# Designing a minibinder against an Aspergillus DUF7587 domain-containing protein

Target sequence: MPSWESGRFVYRVESDHSRAQMIEDLGILSEGNQWVPFRPQDWRQRSDLQVELWVHLNWGNRRPTAFISTSSDREWAFHEAKRRRRAGETNVRVHMIDASRLGAYRSREGHKVTVMKLDTWLNVAKTYLPEYADFPCSENEYLFLHCIPEDLIVKTWWW

Starting binder sequence: KKSITKKEYLEMLQEIKDNVKPEDKPFAKLILGLMLDYFKENSKDGKLSRKKMEAMMEVLQRNALKDGYNDLWKVIKKSYDKYMN

Predicted structure:
Amino acid sequence: MPSWESGRFVYRVESDHSRAQMIEDLGILSEGNQWVPFRPQDWRQRSDLQVELWVHLNWGNRRPTAFISTSSDREWAFHEAKRRRRAGETNVRVHMIDASRLGAYRSREGHKVTVMKLDTWLNVAKTYLPEYADFPCSENEYLFLHCIPEDLIVKTWWW
Amino acid sequence: KKSITKKEYLEMLQEIKDNVKPEDKPFAKLILGLMLDYFKENSKDGKLSRKKMEAMMEVLQRNALKDGYNDLWKVIKKSYDKYMN
């Protein structure tokens, strides 16, 4: 696999009720704006990454994180979009994201942008997240760090 | 105190674990794991220096307080002070 260990296309369901949304000319920005290292070089950086990941995966609404969740399962994304529309969410849409185009993007604040499968993030983290290593969304979940650049969004369906 | 031995460090971690309130336990397990790895990576001759302990505490404080774990931080700080002072 090239620089990412995910499938080529991933999908993000979004609506007016989403915490992170597509912004024209900027892409989808993570709600949290702090630097989080893609490949930690020391214990401090590893600690920062592990805490950020734990907060993101702990479904409690604690604080914004630098991660943005996507799924490689297109049918799941379409079903989720239908569910949100039936629940009354407005401007529901599914973005198709070509992860192979990521390249060497950096966020507006200069942080390296990357995407990896959740299992890959967790495999490094196993000793730091022992009771949460088997989060149920792991097979198809991919996490972008900092942003999803607009150029990677190749199609959007509206519901 | 200039350093902490592995035995003292593990006793400190056990004391923290014993005093964590229930709602903080999942996050505390993460923090305790990070503290164990820190000792493994940064000790010399079975001891961890005060300077390295202070560096670790700065990171732990930031990470705990950023997410509202004020009570957990107090437990950690109290145990640290007992063993290092």

All structures and binding outcomes described here came from computation, not from experiment.

## E41N and M56F

With E41N and M56F, the starting binder ranked far worse. In its second helix, E41 had formed a salt bridge with target R46, which the shorter, neutral asparagine only grazed. In its third helix, F56 lay against target W43 as methionine had, but binder L34 lost a backbone hydrogen bond to that tryptophan. Either replacement could have been responsible, and the starting design remained the template.

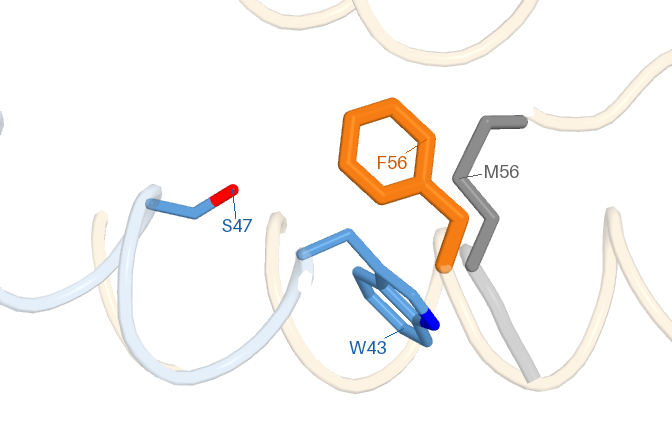
M56F beside target W43 and S47, with the old side chain in gray, the new one in orange and target residues in blue. These views use one predicted model apiece and draw its polar contacts as dashes; only those that persist from model to model count as bonds in the text.

## L60F

L60F, in the third helix, was predicted to impair binding. Both side chains touched target W43, but the binder's loop residue Y69 lost its contacts with target W54 and R62, while binder P26 gained one with W54. The bulkier ring may have shifted how the binder sat.

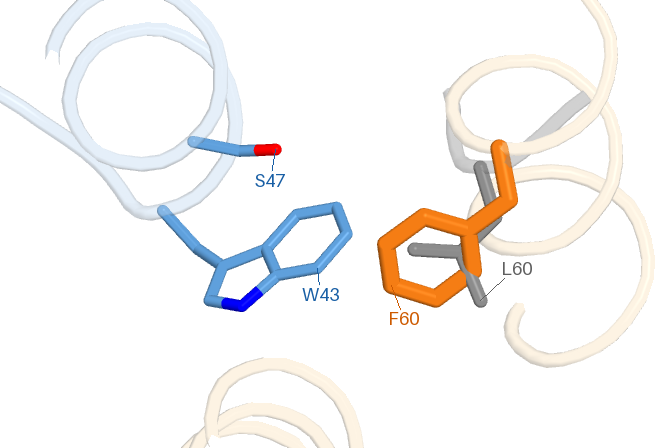
L60F with target W43 and S47.

## L30W

The modelled interaction became much weaker with L30W. From the second helix, leucine had reached target Q50, V51, W54 and L129. Tryptophan kept only Q50 and W54, and binder Y69 also left W54. The large, rigid indole probably fitted this mostly hydrophobic surface poorly.

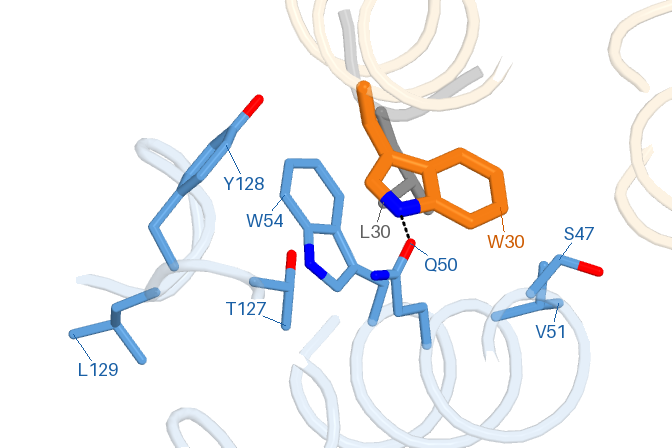
L30W among target residues including Q50, V51, W54 and L129.

## F27Y and L34V

Combining F27Y and L34V in the second helix gave a variant that ranked far worse. F27 had covered target V51 and W54, whereas tyrosine met only W54. The shorter V34 retained its contacts with target W43 but no longer reached S47. Both positions thus lost packing, and their effects could not be separated.

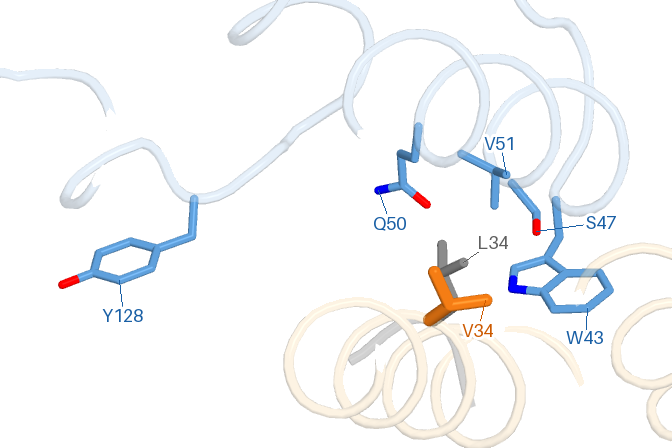
L34V near target W43, S47, Q50 and V51.

## D67N

D67N, in the third helix, was predicted to improve binding. Aspartate had formed a salt bridge with target R63; asparagine made a hydrogen bond instead and stayed against the arginine. A neutral amide is cheaper to strip of water than a carboxylate, which may explain the gain. Although binder L30 lost touch with target L129, this variant became the template.

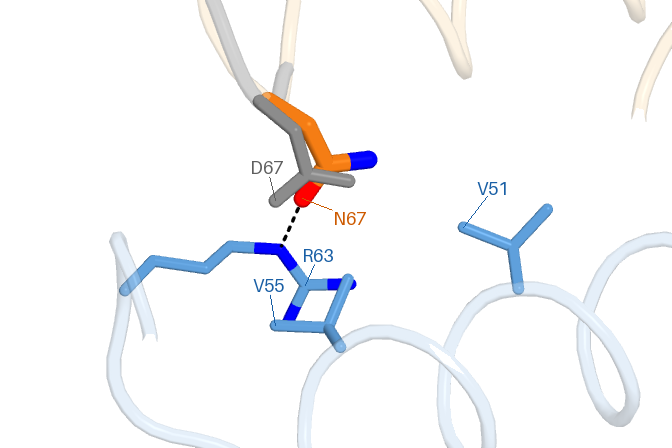
D67N with target V51, V55 and R63.

## D37S and L60Y

Together, D37S and L60Y made the modelled interaction much weaker. Binder D37, in the second helix, had only brushed target W43, while L60 had rested against it. Neither new residue held a steady target contact, and binder L34 also lost its hold on W43. As with L60F, an aromatic ring at position 60 may have been too bulky, though D37S could have contributed.

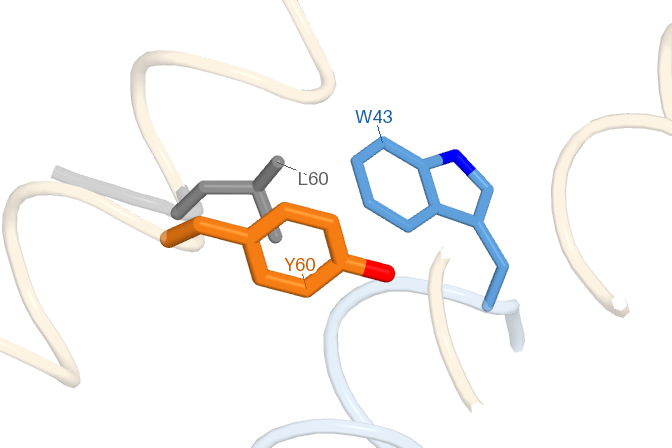
L60Y and target W43.

## K66G

K66G left the ranking about the same. In the third helix, lysine had lain against the similarly charged target R63, which glycine hardly touched. Binder N63 also lost a hydrogen bond it made to target D48 in the template. Relief of repulsion may have offset these losses. The template kept K66.

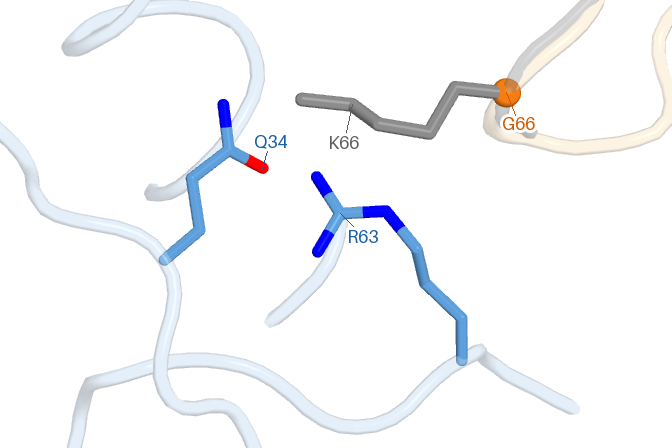
K66G near target Q34 and R63.

## K66R

Predicted binding was essentially unchanged by K66R. Arginine gained a salt bridge with target E52, but gave up lysine's packing against target R63 while remaining near its positive charge. With glycine also tolerated, this position seemed to matter little, and lysine again stayed.

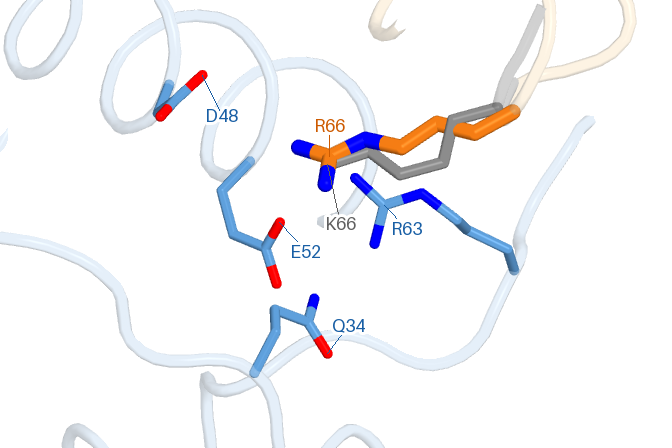
K66R with target Q34, D48, E52 and R63.

## D37E and E41T

The variant carrying D37E and E41T ranked worse. The longer E37 settled against target W43 and formed a salt bridge with target R46, while T41 lost the original bridge and had no steady target contact. Moving the acid one helical turn apparently did not substitute for E41, although neither replacement was tested alone.

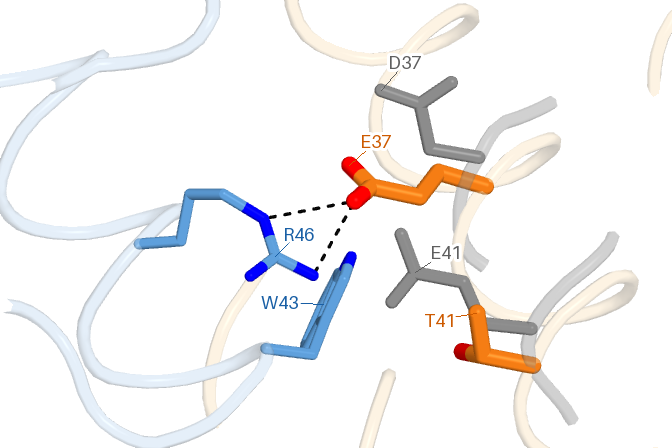
D37E and E41T beside target W43 and R46.

## F27H

F27H weakened the modelled interaction. Like tyrosine earlier, histidine kept target W54 but lost V51. Binder L60 also left target W43, and binder N63 lost its contacts with D48 and V51. A wholly nonpolar ring probably suited this hydrophobic patch better.

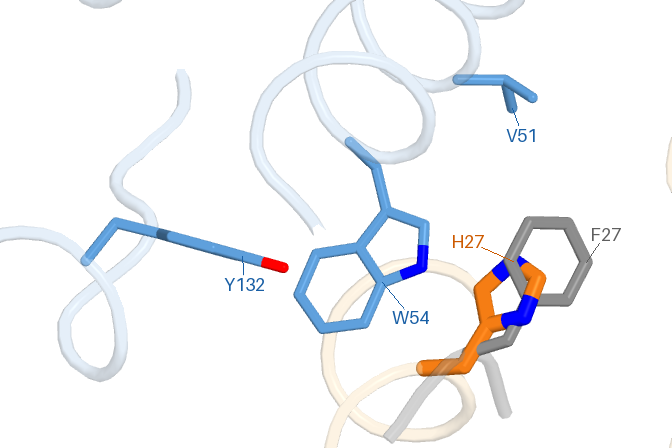
F27H with target V51, W54 and Y132.

## A55Q and L60I

A55Q with L60I, both in the third helix, ranked about level with the template and was not adopted. Alanine had scarcely met target R44, and glutamine found no steady partner. Isoleucine preserved leucine's contact with target W43, consistent with position 60 accommodating a medium-sized aliphatic side chain.

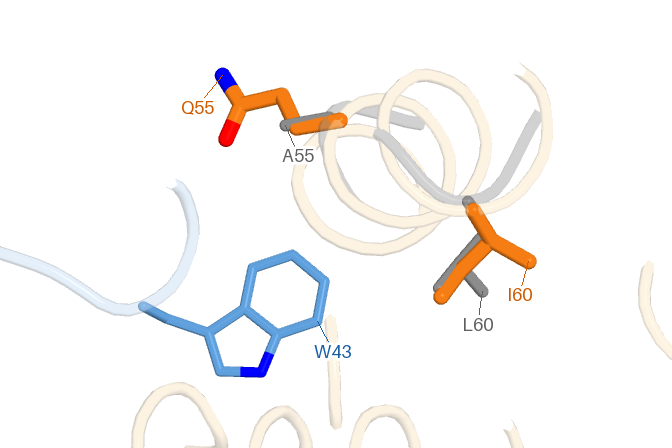
L60I and A55Q with target W43.

## R62Y and N63H

The modelled interaction grew stronger with R62Y and N63H in the third helix. Binder R62 had paired with target D48 but sat near the positive R44; tyrosine made only glancing contact with either. Binder N63 had hydrogen-bonded to D48 and touched V51, whereas histidine hydrogen-bonded to both S47 and D48 and packed against all three. The gain could have come from the ring's broader contacts, from reduced repulsion, or from both. The pair joined D67N in the template.

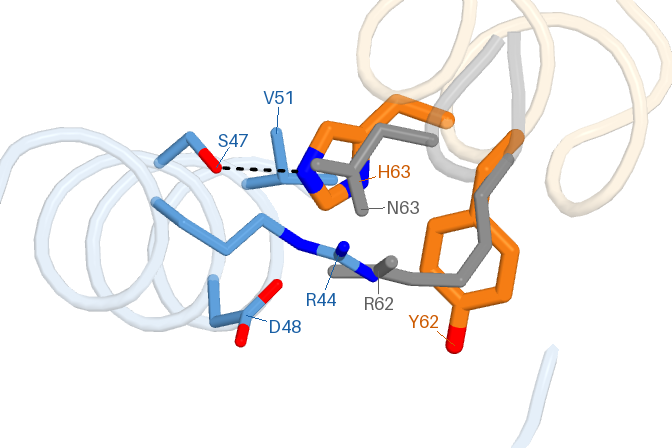
N63H and R62Y with target R44, S47, D48 and V51.

## L34Q and L36A

L34Q and L36A, in the second helix, made little difference to predicted binding. Glutamine kept leucine's contacts with target W43 and S47, adding hydrogen bonds to target Q50 and the backbone of S47. Binder position 36 had no steady target contact before or after. The template was retained.

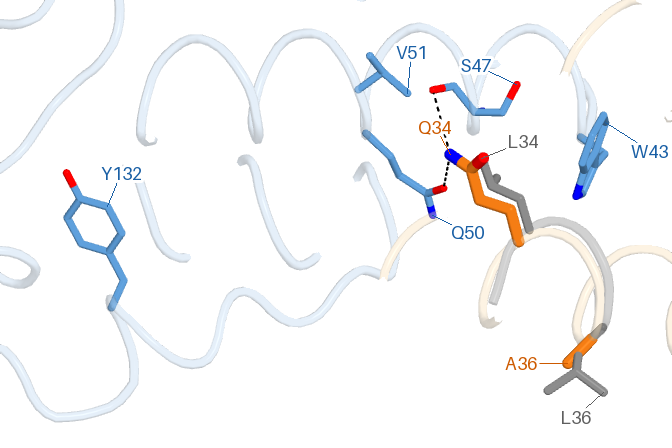
L34Q and L36A with target residues including W43, S47 and Q50.

## F27V and D37L

The pairing of F27V with D37L was predicted to impair binding. Valine touched target W54 but lost V51, as tyrosine and histidine had. L37 packed against target W43, which aspartate had merely skimmed. The loss at position 27 was a plausible cause, but D37L could not be excluded.

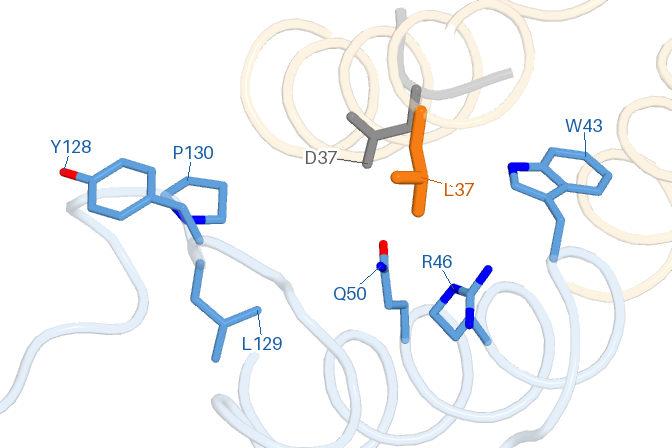
D37L near target residues including W43, R46 and L129.

## L34Q

On its own, L34Q ranked about the same as the template and was not carried forward. It again kept leucine's contacts and added hydrogen bonds to target S47 and Q50, while binder Y62 and K66 gained hydrogen bonds to the target's own Q34. The cost of taking polar groups out of water may have cancelled the benefit.

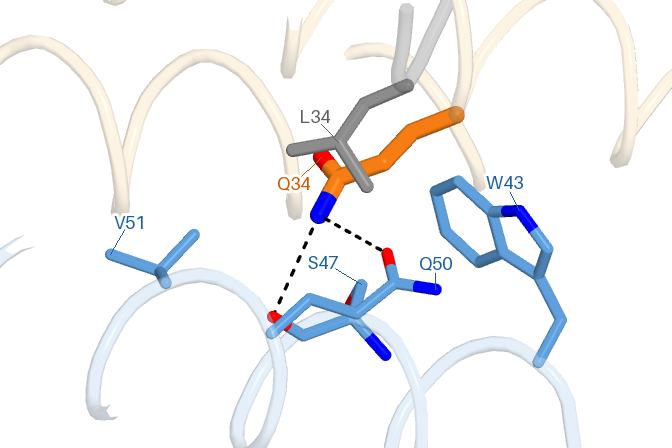
L34Q with target W43, S47, Q50 and V51.

## The final design

The best design carried R62Y, N63H and D67N. It ranked better than the start, and its interface was predicted with confidence.

Final binder sequence: KKSITKKEYLEMLQEIKDNVKPEDKPFAKLILGLMLDYFKENSKDGKLSRKKMEAMMEVLQYHALKNGYNDLWKVIKKSYDKYMN

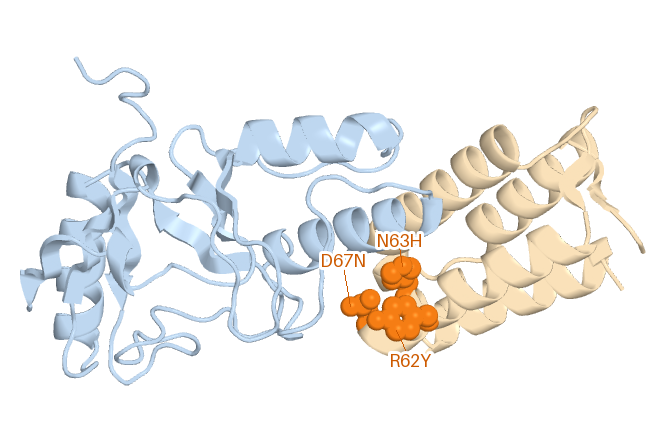
The final complex, with the target in pale blue, the binder in pale orange and side chains differing from the start as orange spheres.

## What this target wants from a binder

The predictions favored hydrophobic cover over two patches. Binder L34, Y38, M56, V59 and L60 surrounded target W43, while F27 and L30 spanned target V51 and W54, with Y69 also touching W54. Phenylalanine did best at position 27 and leucine at 30. Position 60 accepted leucine or isoleucine, and position 34 leucine or glutamine.

Around these patches, the predictions favored H63 against target S47 and D48, introduced together with Y62, and a neutral amide at 67 facing target R63. Glutamate at 41 appeared worth keeping for target R46, though it was only ever replaced in pairs. Position 66 was permissive.

The changes to avoid, by these predictions, were bulky aromatics at positions 30 and 60 and replacements at 27 that gave up target V51. Extra hydrogen bonds or salt bridges did not by themselves ensure stronger predicted binding.